Residue replacements in a nanobody against a DUF1476 domain-containing protein

Target, a DUF1476 domain-containing protein from Magnetospirillum: MLFDRKRKSGDGDGEAALEPHLKSQRNRMAGMWAAELLGLIGQAAHDYAHDVVHSHESSHDDDEPVIRRLAHDLKGKVSAHEVREKLAHLLHEARRQLKHQAKDPE

Starting nanobody, numbered sequentially along the chain: EVQLVESGGGLVQPGGSLRLSCAASGFAIQYFSMSWVRQAPGKGLEWIGRITYEGDTDYNPSLKSLVTISRDNSKNTLYLQMNSLRAEDTATYYCARNLGSSYEMDYWGQGTTVTVSS

A model of the two together, with the target as the first chain:
Amino acid sequence: MLFDRKRKSGDGDGEAALEPHLKSQRNRMAGMWAAELLGLIGQAAHDYAHDVVHSHESSHDDDEPVIRRLAHDLKGKVSAHEVREKLAHLLHEARRQLKHQAKDPE
Amino acid sequence: EVQLVESGGGLVQPGGSLRLSCAASGFAIQYFSMSWVRQAPGKGLEWIGRITYEGDTDYNPSLKSLVTISRDNSKNTLYLQMNSLRAEDTATYYCARNLGSSYEMDYWGQGTTVTVSS
Repeated sequence: MLFDRKRKSGDGDGEAALEPHLKSQRNRMAGMWAAELLGLIGQAAHDYAHDVVHSHESSHDDDEPVIRRLAHDLKGKVSAHEVREKLAHLLHEARRQLKHQAKDPE
Repeated sequence: EVQLVESGGGLVQPGGSLRLSCAASGFAIQYFSMSWVRQAPGKGLEWIGRITYEGDTDYNPSLKSLVTISRDNSKNTLYLQMNSLRAEDTATYYCARNLGSSYEMDYWGQGTTVTVSS
């Protein structure tokens, strides 16, 4: 699982510059997904998702705090394994979204 | 509209005990970490402890033997039990909602005043 780190400046630098935003975007999407399963709507859902983002916004590169929080809150609805799979899926979706925004910024 | 309302403060004699309550509205406390903080007259803020969204507690080491934080998720209420109170425990006591698992706080109550005096 090694990525080539010898990419030229430009697209590679642009993707590296997006990495701090990538996990934040993923976590916001995961928080909204979890809020929906918890029956939270409107501002309550956004409030919860914002807090999920903040639980991982520290200097940690570790996803375990977010996984642990979501698995705990969703106990009885999804397993920790399903949470990990969802985060992996949402990371790909977040990366796709940020690539489109960087290519055609608004 | 997030609101936190503390109650249960008042005058208590040294050696006494007191339980403070913090009624939350506008969010469900079971999904958030919550802290108690106090401010003695003329002093800065002193963090007392918190209960995490997982239900675990951690405390200021200097206060750990004197306080217990708990919550009742069905009543959306946070509690602070204080024992063996002394004059130096005279303060305004605040509950606050933590941001994630950090010690930063985004919403505060107005506070309830505890006076320990003989």

All structures and outcomes here are computed, not measured, and real binding may differ.

1. Problem: Are the binder replacements S101D and E104R, both in CDR3, a help, a hindrance, or neither for binding? Solution: A large help, as predicted. The starting design has no reliable placement on the target. In the variant, binder D101 grazes target S55, while binder R104 finds no lasting partner. These sparse contacts do not explain the gain, and neither replacement can take the credit alone. This variant becomes the template, the best design so far, on which further replacements are made.

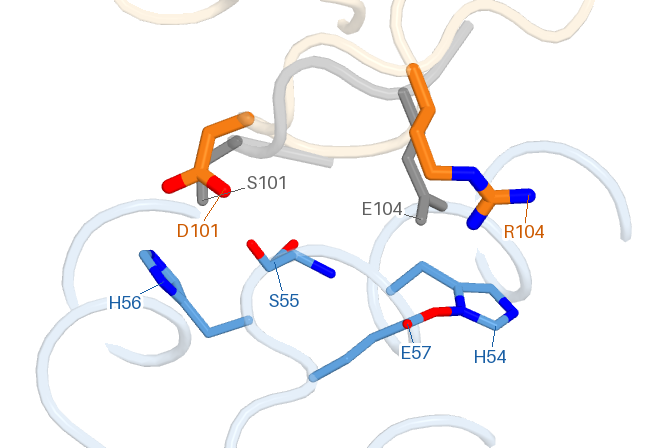
Binder S101D and E104R, with old side chains in gray, new ones in orange, and target H54, S55, H56 and E57 in blue. In every panel, a dashed line is a polar contact in that particular model; only those that persist from model to model count as bonds in the text.

2. Problem: Is E54D, in CDR2, likely to hurt the interaction? Solution: No, it is expected to help. Binder E54 rests against target R68 and H72, whereas the shorter aspartate keeps the charge and touches only H72. Elsewhere, binder Y31 gains contact with target L40, and binder Y53 with target H72. The shorter side chain may let these tyrosines settle more closely. E54D joins the template.

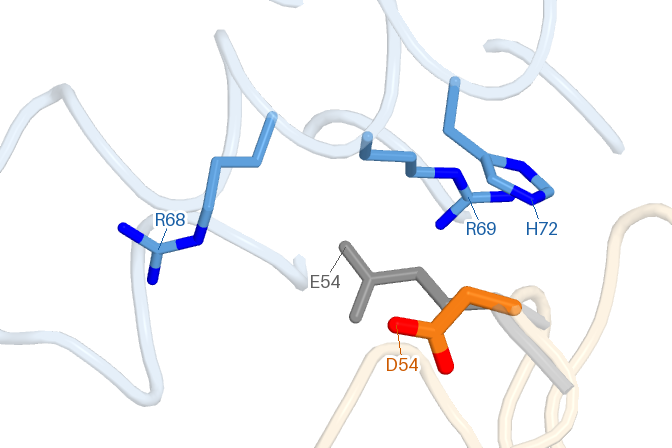
Binder E54D with target R68, R69 and H72.

3. Problem: Would A28L, in CDR1, make a stronger or a weaker candidate? Solution: Neither; it is predicted to be about equivalent. Binder A28 has no consistent contact, and leucine only brushes target L40, probably burying too little hydrophobic surface to matter. The template keeps A28.

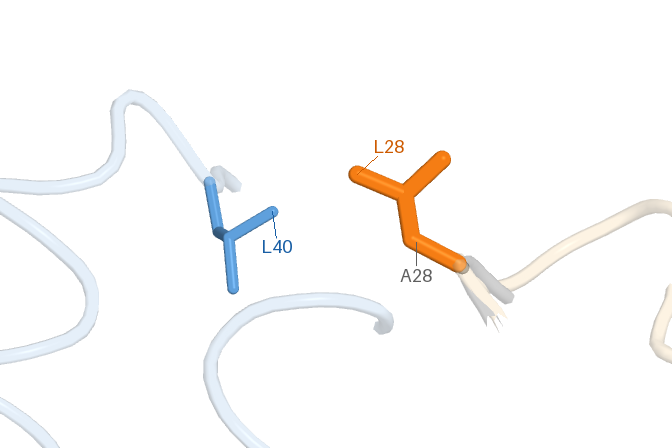
Binder A28L with target L40.

4. Problem: What effect does D101S, in CDR3, have on affinity? Solution: Predicted affinity decreases. In the current template, binder D101 hydrogen-bonds to S58 in a target loop, while the restored serine just skims target S55. Aspartate's longer reach and stronger hydrogen-bond acceptors seem better suited to this polar loop. D101 stays.

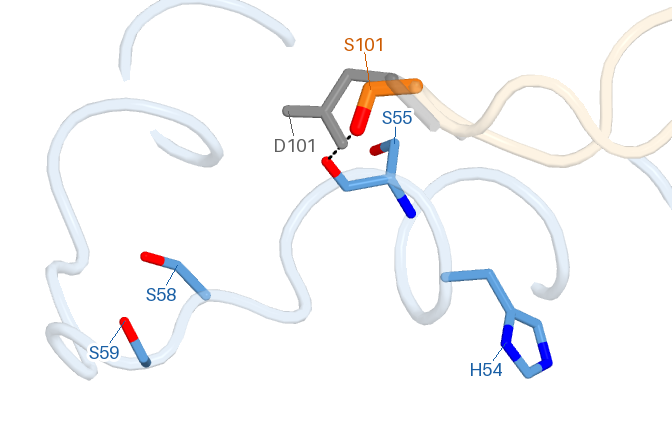
Binder D101S with target H54, S55, S58 and S59.

5. Problem: Do D54E in CDR2 and L99P in CDR3 render the binder less effective? Solution: Yes, far less effective in the prediction. Binder E54 keeps contact with target H72 and forms a salt bridge with target R68, but binder Y53 loses its contact with that histidine. Binder P99 lies against target H54, as leucine did. Undoing the earlier gain at position 54 probably costs something, and proline may distort CDR3, though their shares are uncertain. An added salt bridge does not guarantee a better design, and neither replacement is kept.

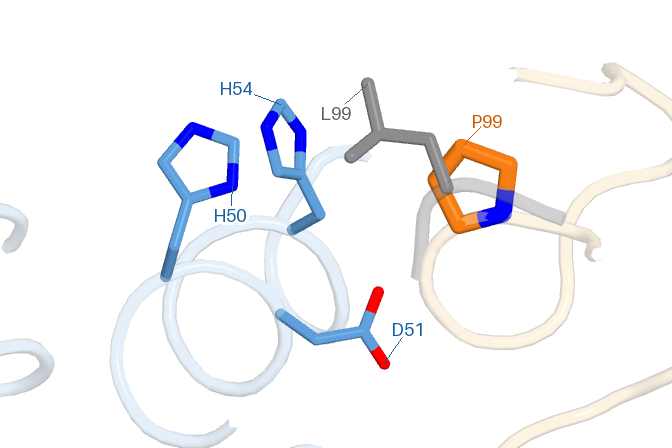
Binder L99P with target H50, D51 and H54.

6. Problem: What is your verdict on Y31N, in CDR1: a help, a hindrance, or neither? Solution: A major predicted hindrance. Binder Y31 nestles against target L38, L40, Y48 and D73 and makes a backbone hydrogen bond with target R69. With asparagine, the binder can no longer be placed reliably. A small polar amide presumably cannot cover this largely hydrophobic patch as a ring does. Y31 stays.

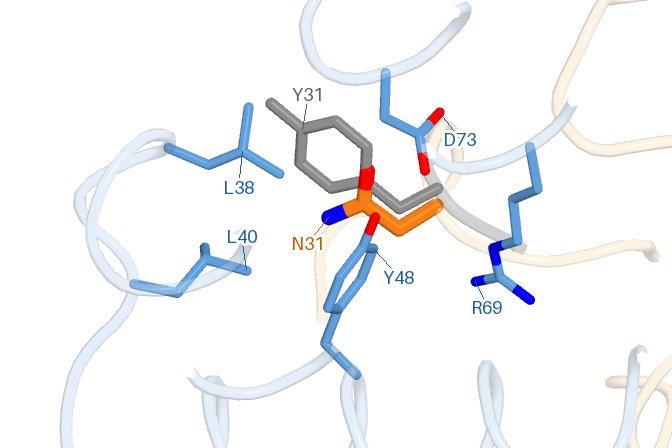
Binder Y31N, overlaid on the template's pose, with target L38, L40, Y48, R69 and D73.

7. Problem: Could you say whether G100K, in CDR3, is likely to hurt the interaction? Solution: Yes, it is expected to hurt badly. Binder G100 hydrogen-bonds through its backbone to target D51, while the lysine variant has no dependable pose. A backbone lying this close to the target helix may leave no room for a long side chain. The template keeps G100.

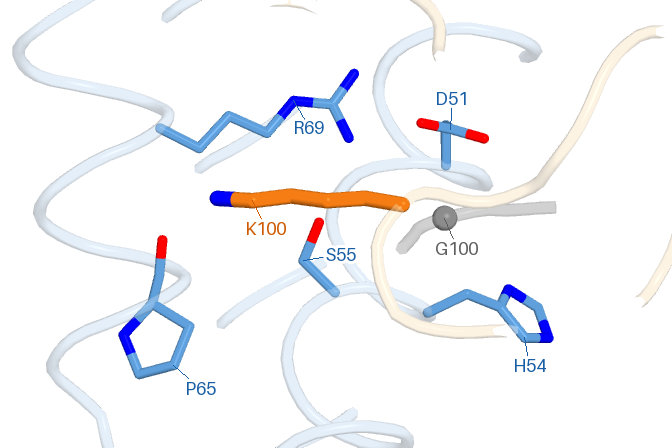
Binder G100K, overlaid on the template's pose, with target D51, H54, S55, P65 and R69.

8. Problem: Would G100P, at the same CDR3 position, give a stronger or a weaker candidate? Solution: Much weaker, by prediction. The binder's position becomes uncertain. Proline lacks the backbone NH that glycine can offer target D51, and it restricts how the loop bends. Taken with the lysine result, this suggests a need for glycine's small size and adaptable backbone. The template is unchanged.

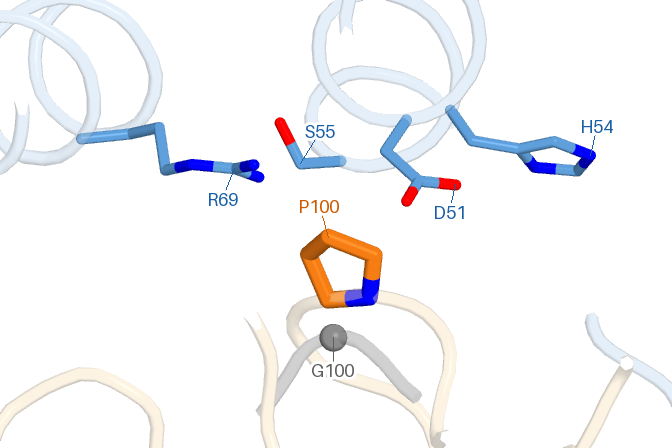
Binder G100P with target D51, H54, S55 and R69.

9. Problem: How does R97S, in CDR3, affect affinity? Solution: Computed affinity falls sharply. Binder R97 forms a salt bridge with target D47, and the serine variant finds no convincing placement. Serine has neither the charge nor the reach of arginine, so losing that pairing is a likely cause. R97 stays.

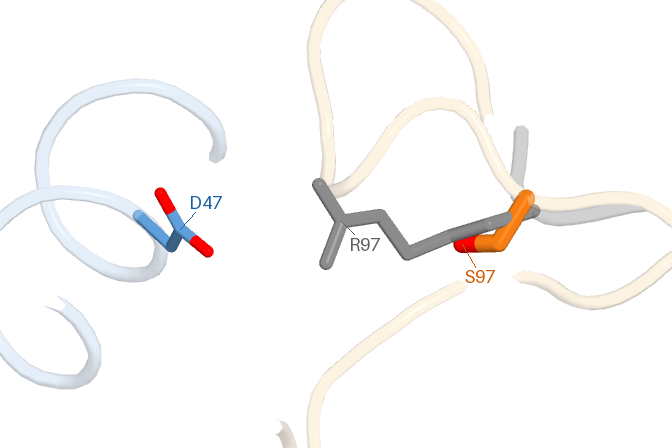
Binder R97S, overlaid on the template's pose, with target D47.

10. Problem: Do Y53F in CDR2 and G100R in CDR3 make the binder less effective? Solution: Yes, much less effective as modelled. In the template, binder Y53 leans on target R69 and H72, and the backbone of binder G100 bonds to target D51. The variant has no trustworthy pose. Arginine might seem a good match for that aspartate, but the earlier replacements of glycine suggest it would not fit. Its effect cannot be separated here from that of Y53F, and both are dropped.

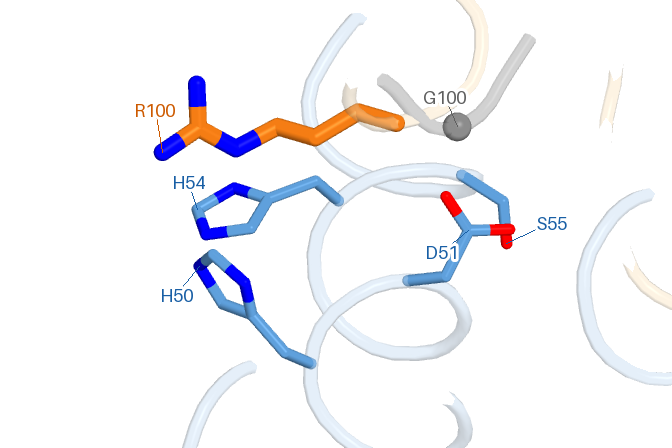
Binder G100R with target H50, D51, H54 and S55.

11. Problem: Are F32Y in CDR1 and L99Q in CDR3 a help, a hindrance, or neither? Solution: A large hindrance to predicted binding. Binder F32 sits against target D47 and D51, and binder L99 against target H54, but the variant cannot be positioned with confidence. Both replacements add polar groups, which may be costly to bury without hydrogen-bond partners. Either or both could be responsible, and neither is kept.

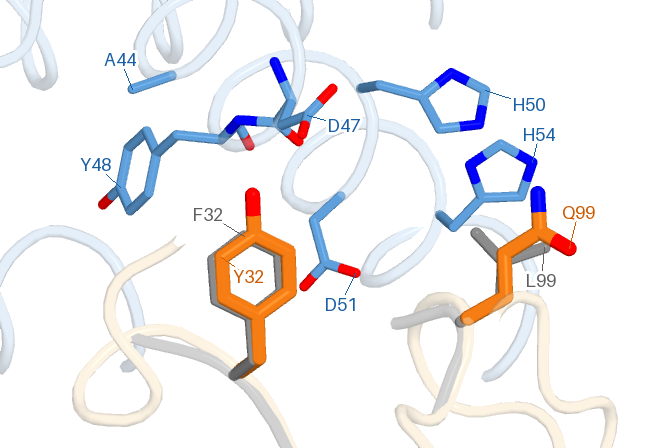
Binder F32Y and L99Q, overlaid on the template's pose, with target A44, D47, Y48, H50, D51 and H54.

12. Problem: Is Y31W, in CDR1, likely to harm the interaction? Solution: Yes, the predicted harm is severe. Where binder Y31 fits among target L38, L40, Y48 and D73, tryptophan leaves the complex with no settled arrangement. Being aromatic is apparently not enough: the double ring may be too bulky, or tyrosine's hydroxyl may be missed. The template keeps Y31.

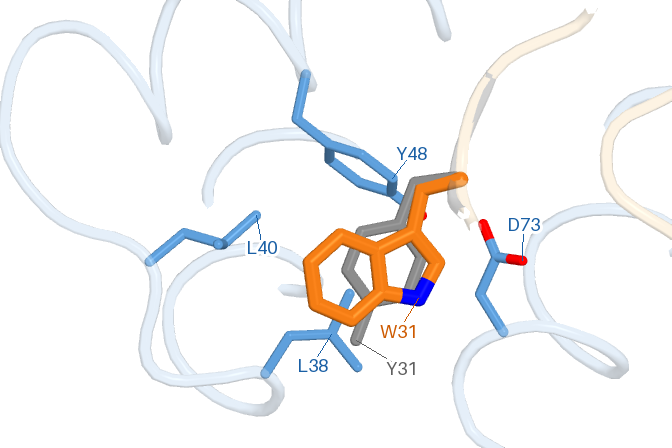
Binder Y31W with target L38, L40, Y48 and D73.

13. Problem: Would Y53F alone, in CDR2, make a stronger or a weaker candidate? Solution: Weaker, according to the prediction. Phenylalanine meets target R69 and H72 just as tyrosine does, so the contacts do not explain the loss. The hydroxyl may simply suit these polar surroundings. Binder Y53 stays.

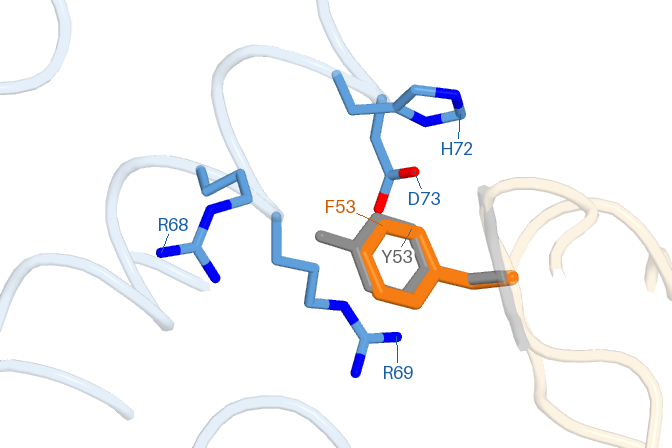
Binder Y53F with target R68, R69, H72 and D73.

14. Problem: What does D106S, in CDR3, do to affinity? Solution: Predicted affinity increases. Neither aspartate nor serine here is in steady touch with the target, so direct contacts offer no explanation. Removing the negative charge might alter the loop's shape or leave binder R97 freer to pair with target D47, but this is conjecture. D106S joins the template.

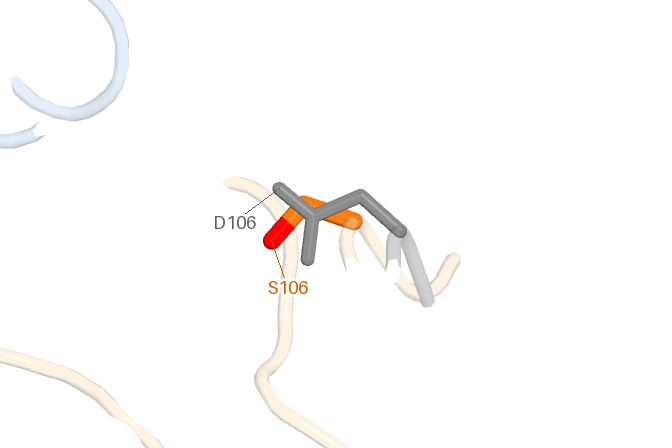
Binder D106S, with no target residue near enough to be drawn.

15. Problem: Do Y31K in CDR1 and G100R in CDR3 leave the binder less effective? Solution: Yes, it is predicted to be far less effective. The variant gives up the ring that covers target L38, L40 and Y48 and the glycine that bonds to target D51, and no reliable pose remains. Long, charged side chains probably fit poorly despite the nearby target aspartates, although neither replacement is tested alone. Both are discarded.

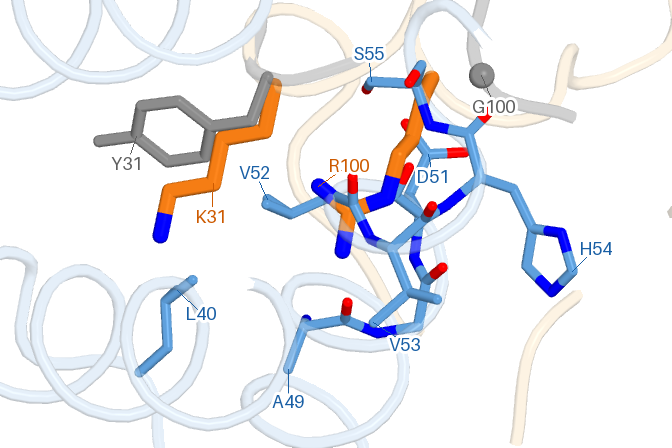
Binder Y31K and G100R, overlaid on the template's pose, with target residues including L40, H50, D51, H54 and S55.

16. Problem: How would you judge Y31Q in CDR1 with L99H in CDR3: a help, a hindrance, or neither? Solution: A serious hindrance, as computed. The template's packing of binder Y31 around target L40 and Y48, and of binder L99 against target H54, gives way to an uncertain placement. More polar side chains may serve these contacts poorly. Losing tyrosine could be enough by itself, so this says little about L99H. The template is unchanged.

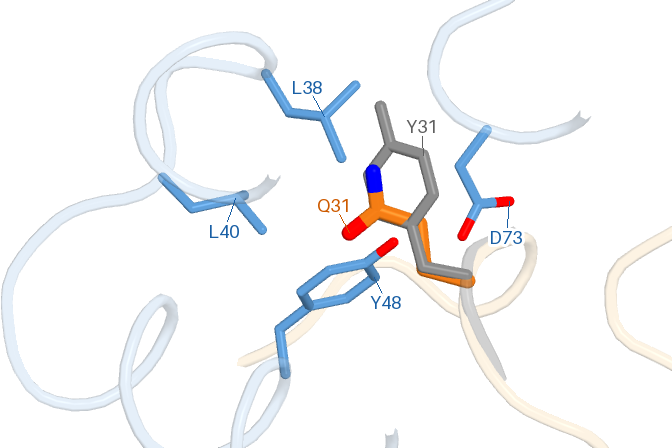
Binder Y31Q, overlaid on the template's pose, with target L38, L40, Y48 and D73.

17. Problem: Would you expect R97K, in CDR3, to hurt the interaction? Solution: Yes, it is predicted to hurt greatly. Lysine keeps the positive charge, yet the salt bridge to target D47 disappears and no stable contact replaces it. Together with the serine result, this suggests that the pairing needs arginine's reach and forked guanidinium group. Binder R97 stays.

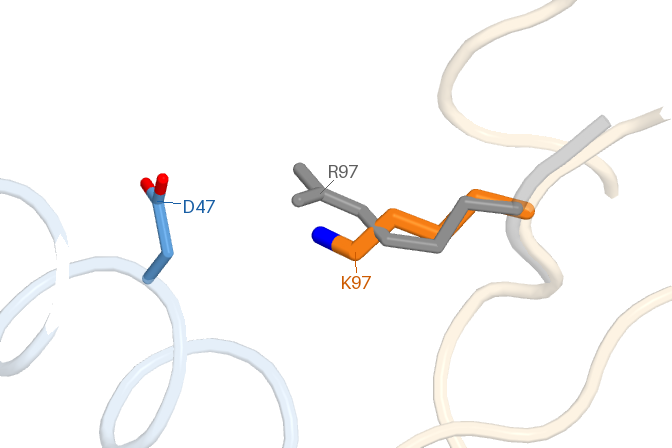
Binder R97K with target D47.

The best design overall is variant 14, which carries E54D, S101D, E104R and D106S. It is predicted to be far better than the starting nanobody, and its interface is modelled with confidence.

Final sequence: EVQLVESGGGLVQPGGSLRLSCAASGFAIQYFSMSWVRQAPGKGLEWIGRITYDGDTDYNPSLKSLVTISRDNSKNTLYLQMNSLRAEDTATYYCARNLGDSYRMSYWGQGTTVTVSS

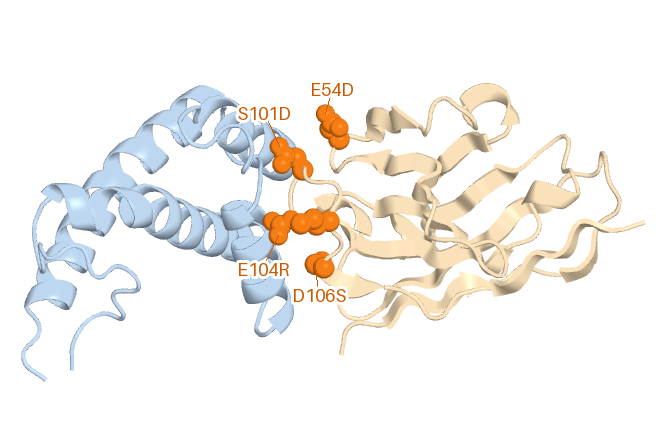
The final complex, with the target in pale blue, the binder in pale orange, and side chains that differ from the start as orange spheres.

The predictions favor a binder that meets this target with aromatic rings in CDR1. Position 31 prefers tyrosine, which covers target L38, L40, Y48 and D73 and makes a backbone hydrogen bond with target R69. Binder F32 lies against target D47, Y48 and D51. In CDR2, they favor tyrosine over phenylalanine at 53, against target R69 and H72, and the short aspartate over glutamate at 54, beside target H72.

In CDR3, they favor arginine at 97 for the salt bridge to target D47 and glycine at 100 for the backbone bond to target D51. Binder L99 rests on target H54, though it and binder F32 are only replaced alongside other residues, so their requirements are less certain. Facing the target's polar loop, aspartate is preferred to serine at 101 and touches target H56 in the final model. Binder R104 forms a salt bridge there with target E57, but its own contribution is untested. Serine is preferred to aspartate at binder position 106, despite making no steady contact.

The predictions argue against shrinking or enlarging binder Y31, replacing binder G100, and assuming that a conservative replacement such as R97K or Y53F is harmless.